# Antibody variants against the GIY-YIG domain of UvrC

The target is the GIY-YIG domain of UvrABC system protein C from Prochlorococcus marinus.

Target sequence: KSSGCYLFKDIDNNLLYIGKSKKLRSRVSSYFNNYSDLTPRLSLMVRQITEIEIIVTDSEYEALNLESNLIKTNKPYFNI

Starting antibody Fv, with heavy (HC) and light (LC) chains each numbered sequentially: VH: QLQLQESGPGLVKPSETLTLTCTVSGGSVSSGPAYWVWIRQPPGKGLEWIGHISYDGITYYNPSLKSRVTVSVDTSKNQFSLKLNSVAATDTALYYCARLGPLDQGDTIDIWGQGTLVTVSS VL: QSALTQPASVSGSPGQSITISCTGTSSDVGNIDLLSWYQQHPGKAPELMIYKVSFRPSGVSDRFSGSKSGNTASLTISGLQAEDEADYYCSSYDSSLGFVFGGGTKLTVL

Predicted complex (target, then binder):
């Protein structure tokens, strides 16, 4: 429903991945619906997720900027 | 620096089981996130993925070989292994062990062993 | 039959640029956006040259570049040198087939 960023974290609170979407719930849910369709990289990432943080923004533009800043600052393991 | 070394027989008779072992040095087979991979190359031909096992024990196999293949990890010896049942002449190939990881570059095989030739012959 | 199609051979003279293609053969095969290229010299293990279509790992010469157009990825080698003579494989991951390699391209430097 909402635009924003999502942050995947492991059990030790390490940041695994940061993404953005204009439909946060739909995008986040998609990672968990079809495990057999995941690449090896994504499969390893998803199996480690224990916490999901959501940051809602007012627009897609704000989500894009926030995502870029978060990735630059944090350099999560699975972001390329 | 992480290194991989294949070991096992160079000659296997048809219908027998091929067993190969890969010794990991300069790192741990249980350190992740990564996968430990087996790939083969018949003489003069291209590369074929056989299967891989995640650092935490989940296995994945080429569908064309799945009924005959087992990949396993021995953390106490810092090794991972390939078993290929009921071999035939078409299983003659150079066998590589490899690492799929560190995954920050996508799904790439970044470290390869030197390869070991296995011939299937009577 | 590989789901990734490469020409069997390509040749060029020292100093020239050459391009090796890799084409996915169906919409269900290979994520071309995550395609990698490997170089294999005779008697040696393959070496990763390009990942994610166009990115070079540390230590790989900037003479090697990658691109894509439609369902075809390309490896371009500029300033061709004798040591570039090798076999080149593209590779991608397919959800139903697993890791897929192209059939390989033999590059001859004339």
């Amino acid at each position: 429903k909402s635009s924003g960023c999502y942050l995947f974290k492991d059990i030790d609170n390490n940041l695994l991945y940061i993404g953005k979407s204009k439909k946060l719930r739909s995008r986040v849910s998609s990672y968990f619906n079809n495990y057999s369709d995941l690449t090896p990289r994504l499969s390893l990432m998803v199996r480690q997720i224990t916490e999901i943080e959501i940051i809602v923004t007012d627009s897609e533009y704000e989500a894009l900027n926030l995502e870029s800043n978060l990735i630059k600052t944090n350099k999560p393991y699975f972001n390329i | 620096q992480l290194q991989l070394q294949e070991s096992g027989p160079g000659l296997v008779k048809p219908s027998e089981t091929l067993t190969l072992t890969c010794t990991v040095s300069g790192g741990s087979v249980s350190s992740g996130p990564a996968y430990w991979v087996w790939i083969r190359q018949p003489p003069g031909k291209g590369l074929e993925w056989i299967g891989h096992i995640s650092y935490d024990g989940i296995t994945y196999y080429n569908p064309s070989l799945k009924s005959r293949v087992t990949v396993s990890v021995d953390t106490s010896k810092n090794q991972f292994s390939l078993k290929l049942n009921s071999v035939a002449a078409t299983d003659t190939a150079l066998y590589y062990c490899a690492r799929l990881g560190p995954l920050d570059q996508g799904d790439t095989i970044d470290i390869w062993g030197q390869g070991t030739l296995v011939t299937v012959s009577s | 039959q590989s789901a990734l199609t490469q020409p069997a051979s390509v040749s060029g003279s020292p100093g020239q640029s050459i391009t090796i293609s890799c084409t996915g053969t169906s919409s269900d095969v290979g994520n071309i956006d995550l395609l990698s290229w490997y170089q294999q010299h005779p008697g040696k293990a393959p070496e990763l040259m390009i990942y994610k279509v166009s990115f070079r790992p540390s230590g790989v010469s900037d003479r090697f570049s990658g691109s894509k157009s439609g369902n075809t990825a390309s490896l371009t080698i500029s300033g061709l040198q004798a040591e570039d003579e090798a076999d080149y494989y593209c590779s991608s991951y397919d959800s139903s087939l697993g890791f897929v390699f192209g059939g390989g391209t033999k590059l001859t430097v004339l």

Every structure and every effect on binding described here comes from computation, not measurement.

## 1. LC Ser95 to Gln

Changing LC Ser95 to Gln, in CDR-L3, is expected to leave affinity as poor as before. Glutamine offers a longer polar side chain, but neither the starting antibody nor this mutant can be placed reliably on the target, so there are no contacts to compare. The start remains the parent sequence, the best design so far and the basis for the next mutant.

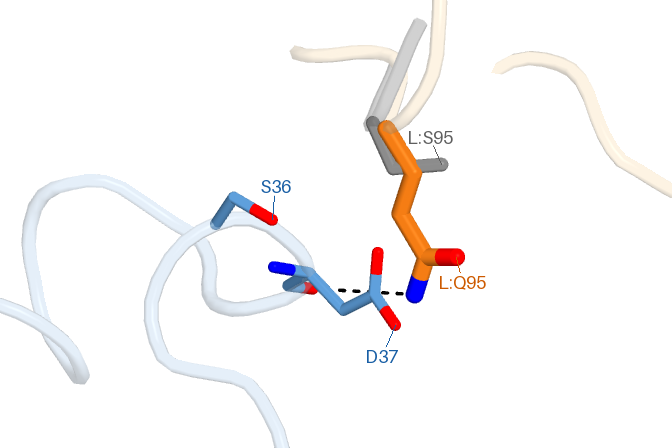
LC Ser95 to Gln near target Ser36 and Asp37, with the old side chain in gray, the new one in orange and target residues in blue. Only one of the repeated predictions is pictured each time, with dashes for its possible hydrogen bonds; the discussion ignores those that don't recur across predictions.

## 2. HC Tyr55 to Ile

HC Tyr55 to Ile, in CDR-H2, brings no predicted change in the stability of the complex. An aromatic ring and its hydroxyl give way to a branched hydrocarbon, and the antibody's position stays uncertain. The parent sequence keeps tyrosine.

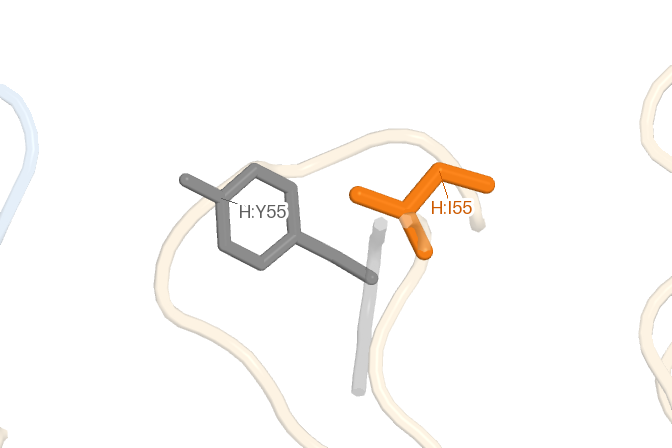
HC Tyr55 to Ile, with the old binder overlaid on the new pose and no target residue near enough to draw.

## 3. HC Tyr60 to Gln

With HC Tyr60 changed to Gln, also in CDR-H2, expected affinity stays equally poor. Glutamine keeps the capacity for hydrogen bonding without the ring, but neither version gives a trustworthy model of the complex. The substitution is dropped.

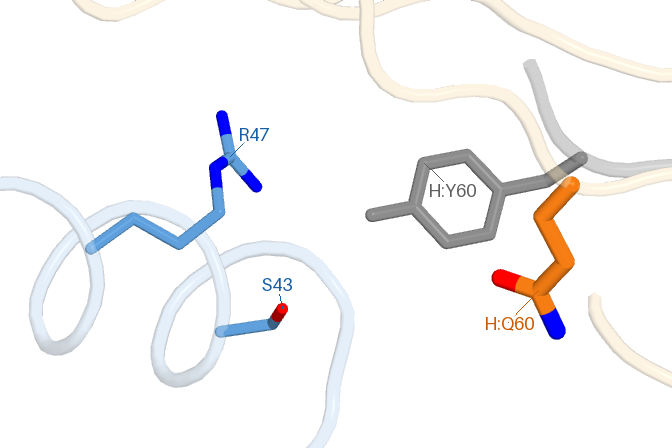
HC Tyr60 to Gln, shown with target Ser43 and Arg47.

## 4. HC Pro33 to Tyr

The CDR-H1 substitution HC Pro33 to Tyr is predicted to leave the complex about as stable as it was. Tyrosine frees the backbone from proline's constraint and adds a broad aromatic surface, yet no dependable binding mode emerges. Proline stays in the parent sequence.

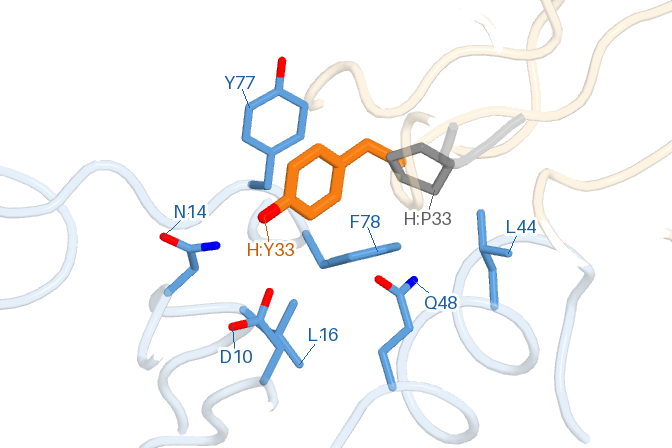
HC Pro33 to Tyr, with target residues including Leu44, Gln48, Tyr77 and Phe78.

## 5. HC Leu103 to Asp

HC Leu103 to Asp, in CDR-H3, is expected neither to enhance nor to reduce affinity. Trading a hydrophobic side chain for a negative charge is a substantial chemical change, but the docking is unresolved with either residue. The parent sequence is unchanged.

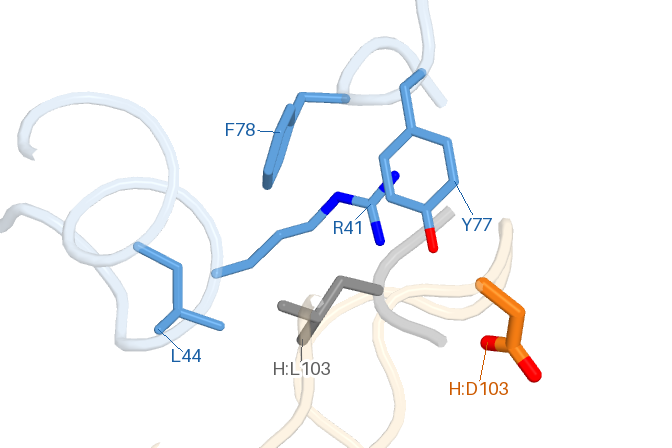
HC Leu103 to Asp beside target Arg41, Leu44, Tyr77 and Phe78.

## 6. HC Ile58 to Asp

Predicted affinity is just as poor after HC Ile58 to Asp, in CDR-H2. A carboxylate in this loop also leaves the antibody without a well-defined position on the target, and isoleucine is retained.

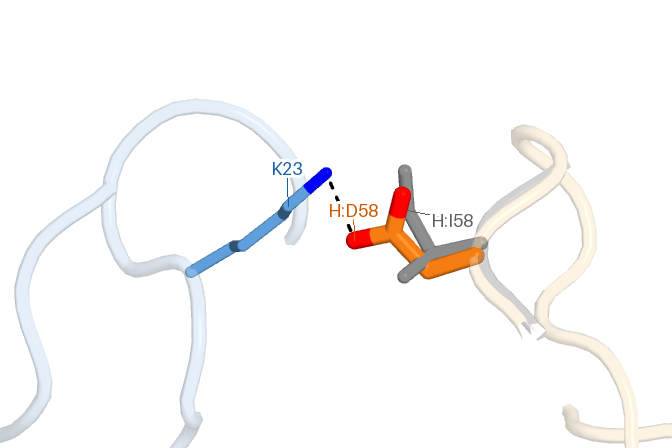
HC Ile58 to Asp near target Lys23, with the old binder superimposed on the new pose.

## 7. HC Ala34 to Ile

Changing HC Ala34 to Ile, in CDR-H1, is predicted to make no difference to the stability of the complex. The side chain gains hydrophobic bulk, but both models are too uncertain to say what it touches. Alanine stays.

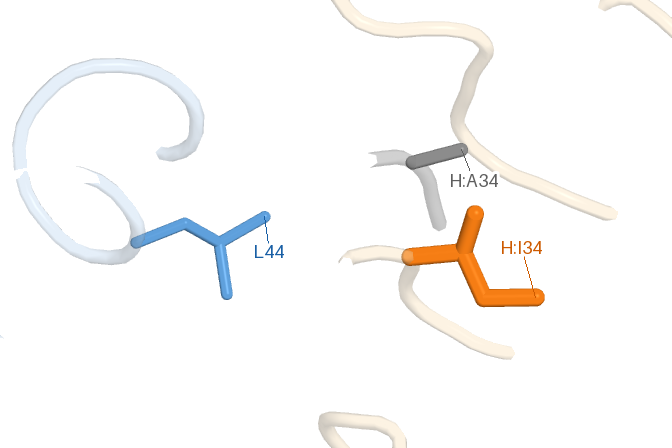
HC Ala34 to Ile, shown with target Leu44.

## 8. HC Asp56 to Trp

HC Asp56 to Trp, in CDR-H2, leaves expected affinity at the same poor level. A small acid becomes the largest aromatic residue, with no reliable interface before or after, and the substitution is set aside. A tie between two such uncertain designs says little about what a position prefers.

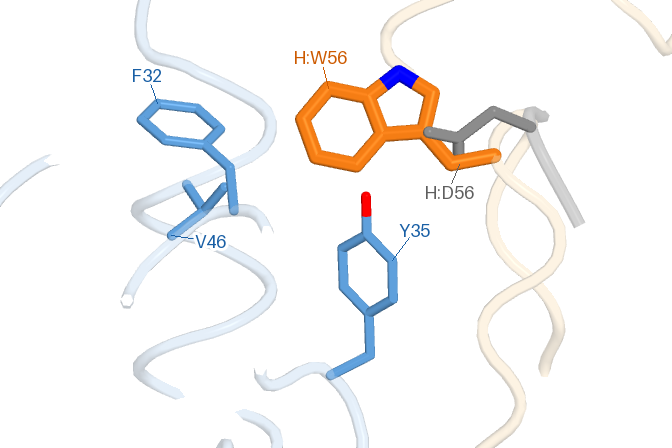
HC Asp56 to Trp with target Phe32, Tyr35 and Val46, the old binder overlaid on the new pose.

## 9. LC Lys52 to Met

LC Lys52 to Met, in CDR-L2, is predicted neither to stabilize nor to destabilize the complex. Methionine removes a positive charge while keeping a long, flexible side chain. The binding mode remains undetermined, and the starting antibody is still the parent sequence.

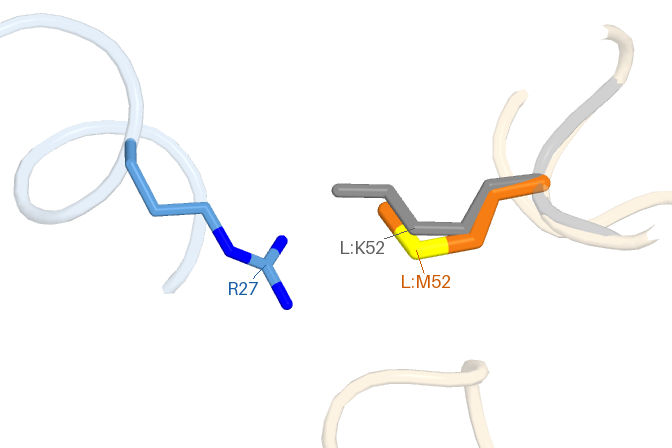
LC Lys52 to Met near target Arg27, with the old binder laid over the new pose.

## 10. HC Pro102 to Phe

HC Pro102 to Phe, in CDR-H3, is expected to enhance affinity greatly. With proline there is no credible placement, whereas the mutant docks in a defined way, with HC Phe102 resting against target Arg41, Leu44 and Phe78.

A phenyl ring suits these neighbors: leucine and phenylalanine offer nonpolar surface, and arginine has a hydrocarbon stem and a flat charged group that can both lie against a ring. The new side chain probably anchors the loop, although removing proline may also help by freeing the backbone. This mutant becomes the parent sequence.

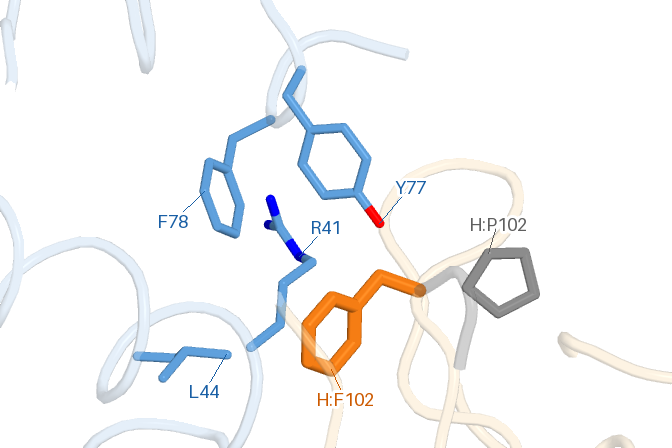
HC Pro102 to Phe among target Arg41, Leu44, Tyr77 and Phe78, with the old binder superimposed on the new pose.

## 11. HC Gln105 to Gly

Changing HC Gln105 to Gly, in CDR-H3, is predicted to destabilize the complex. The glutamine lies against target Arg41 and Asn79 and hydrogen-bonds to the Asn79 backbone, while its own backbone bonds to target Arg41 and to the backbone of target Ile80. Glycine keeps only the backbone bond to Arg41.

Elsewhere, HC Phe102 loses contact with target Phe78. A new hydrogen bond from HC Tyr35 to target Arg47 and new packing of HC Tyr55 against target Gln48 do not make up the difference. Glutamine likely both supplies contacts and steadies the loop, so the parent sequence keeps a residue that flexible glycine cannot stand in for.

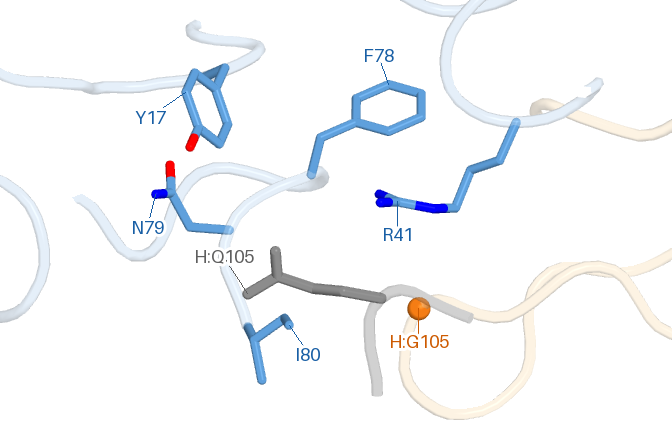
HC Gln105 to Gly, with target Tyr17, Arg41, Phe78, Asn79 and Ile80.

## 12. HC Asp56 to Trp

Made in the parent sequence carrying HC Phe102, HC Asp56 to Trp is expected to reduce affinity sharply. The aspartate forms a salt bridge with target Arg47, and with tryptophan the antibody no longer has a reliable placement at all. Loss of the charge pair, the added bulk or both may be responsible. Aspartate is kept.

The same substitution makes no difference in mutant 8, presumably because that background has no defined interface to lose.

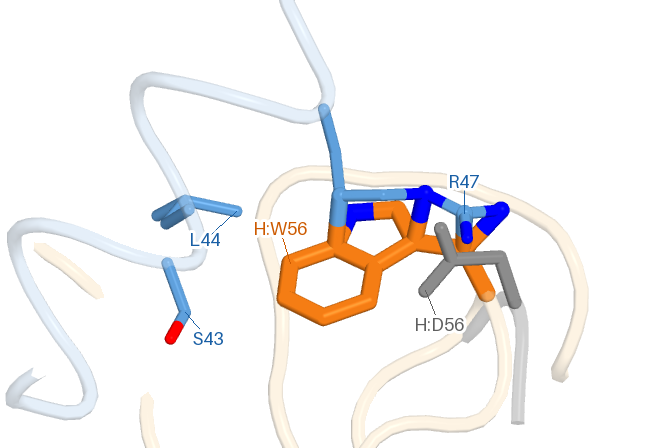
HC Asp56 to Trp near target Ser43, Leu44 and Arg47, with the old binder overlaid on the new pose.

## 13. HC Gly32 to Arg

HC Gly32 to Arg, in CDR-H1, is predicted to stabilize the complex. Glycine makes no consistent contact with the target, and arginine only grazes target Tyr77, so the contacts do not explain the gain well. Replacing glycine may restrict the loop's flexibility, but that is conjecture. HC Arg32 joins HC Phe102 in the parent sequence.

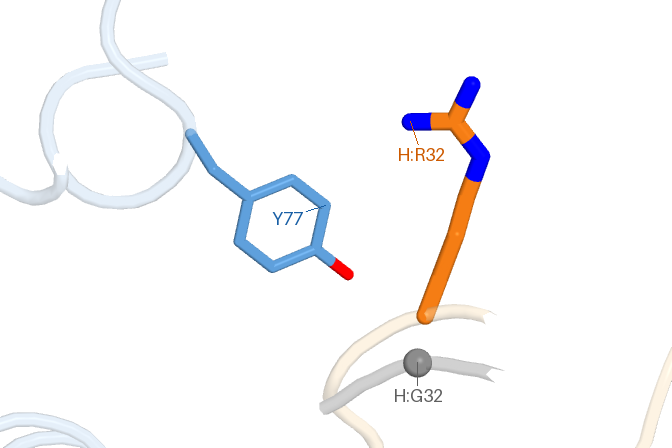
HC Gly32 to Arg, shown with target Tyr77.

## 14. HC Pro33 to Tyr

In this updated background, HC Pro33 to Tyr is expected to enhance affinity by a large margin. Proline sits against target Leu44, Tyr77 and Phe78, and its backbone hydrogen-bonds to Tyr77. Tyrosine keeps only the packing with the two aromatic residues.

The surrounding contacts shift too. HC Arg32 now lies against target Gln48 and bonds to it through its own backbone, and HC Tyr60 gains a hydrogen bond to target Ser43. Hydrogen bonds from HC Tyr55 to target Gln48 and from HC Asp107 to target Thr39 disappear.

The gain plausibly reflects ring-against-ring packing together with a resettled CDR-H1. Since the same substitution changes little in mutant 4, it appears to depend on HC Phe102, HC Arg32 or both. It is carried into the parent sequence.

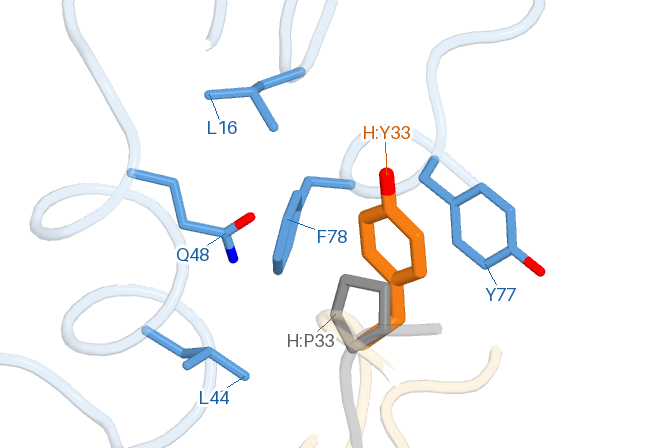
HC Pro33 to Tyr among target Leu16, Leu44, Gln48, Tyr77 and Phe78.

## 15. HC Tyr35 to Phe

HC Tyr35 to Phe, in CDR-H1, leaves predicted affinity about the same. Both rings contact target Pro40 and Leu44, but phenylalanine lacks the hydroxyl that bonds to the Pro40 backbone. The bond between HC Tyr60 and target Ser43 is also lost.

Meanwhile, HC Asp104 and HC Gln105 gain main-chain hydrogen bonds with the backbone of target Ile80, and HC Asp107 bonds to target Thr39. These changes may offset the losses, or the ring may simply matter more than its hydroxyl. The parent sequence retains tyrosine.

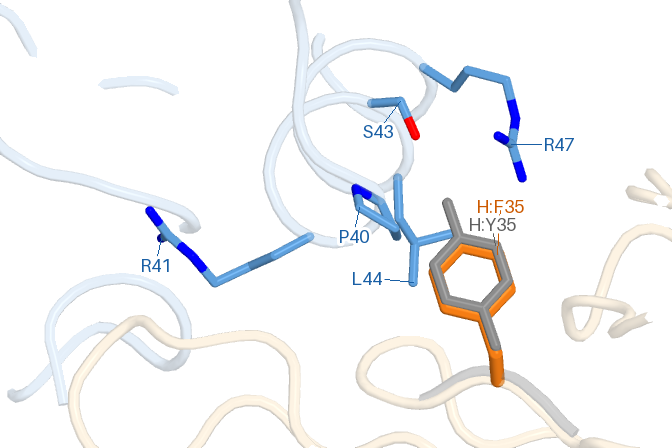
HC Tyr35 to Phe, with target Pro40, Arg41, Ser43, Leu44 and Arg47.

## The best design and what the target wants

Mutant 14 is the best design overall, combining HC Gly32 to Arg, HC Pro33 to Tyr and HC Pro102 to Phe. Its interface is modelled with confidence, and its predicted affinity is far better than that of the start.

Final sequence: VH: QLQLQESGPGLVKPSETLTLTCTVSGGSVSSRYAYWVWIRQPPGKGLEWIGHISYDGITYYNPSLKSRVTVSVDTSKNQFSLKLNSVAATDTALYYCARLGFLDQGDTIDIWGQGTLVTVSS VL: QSALTQPASVSGSPGQSITISCTGTSSDVGNIDLLSWYQQHPGKAPELMIYKVSFRPSGVSDRFSGSKSGNTASLTISGLQAEDEADYYCSSYDSSLGFVFGGGTKLTVL

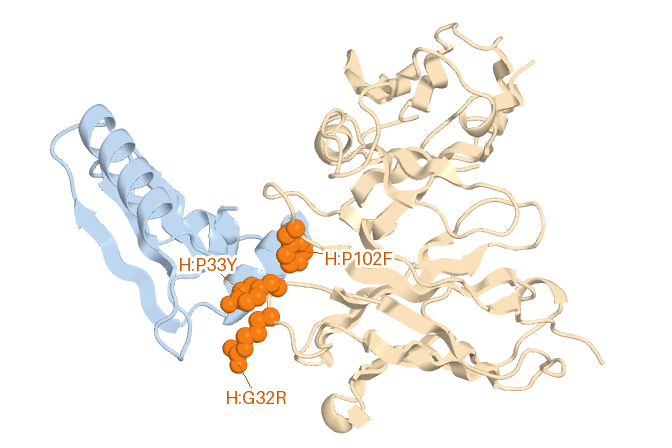
The whole final complex, with the target in pale blue, the binder in pale orange and the side chains that differ from the start as orange spheres.

The predictions favor aromatic side chains at two positions above all: HC Phe102 against target Arg41, Leu44 and Phe78, and, in that background, HC Tyr33 against target Tyr77 and Phe78. Beside it, arginine is preferred to glycine at HC position 32, which meets target Gln48 in the final model. Target Pro40 is surrounded by largely nonpolar side chains, including HC Tyr35, HC Leu100, LC Tyr93 and LC Phe99. Of these only HC Tyr35 is varied, and phenylalanine serves about equally well.

The target's arginines call for polar partners in these models. Target Arg47 pairs with the acidic HC Asp56, forms hydrogen bonds with HC Ser54 and HC Tyr60, and rests against HC Ile58. Target Arg41 is engaged by HC Asp107 and HC Gln105, whose long polar side chain also reaches target Asn79.

The predictions argue against proline at HC position 102 and, once the interface is defined, against proline at HC position 33, glycine at HC position 105 and tryptophan in place of HC Asp56. They also favor retesting a neutral substitution after the binding mode becomes clear, since its effect can change with the background.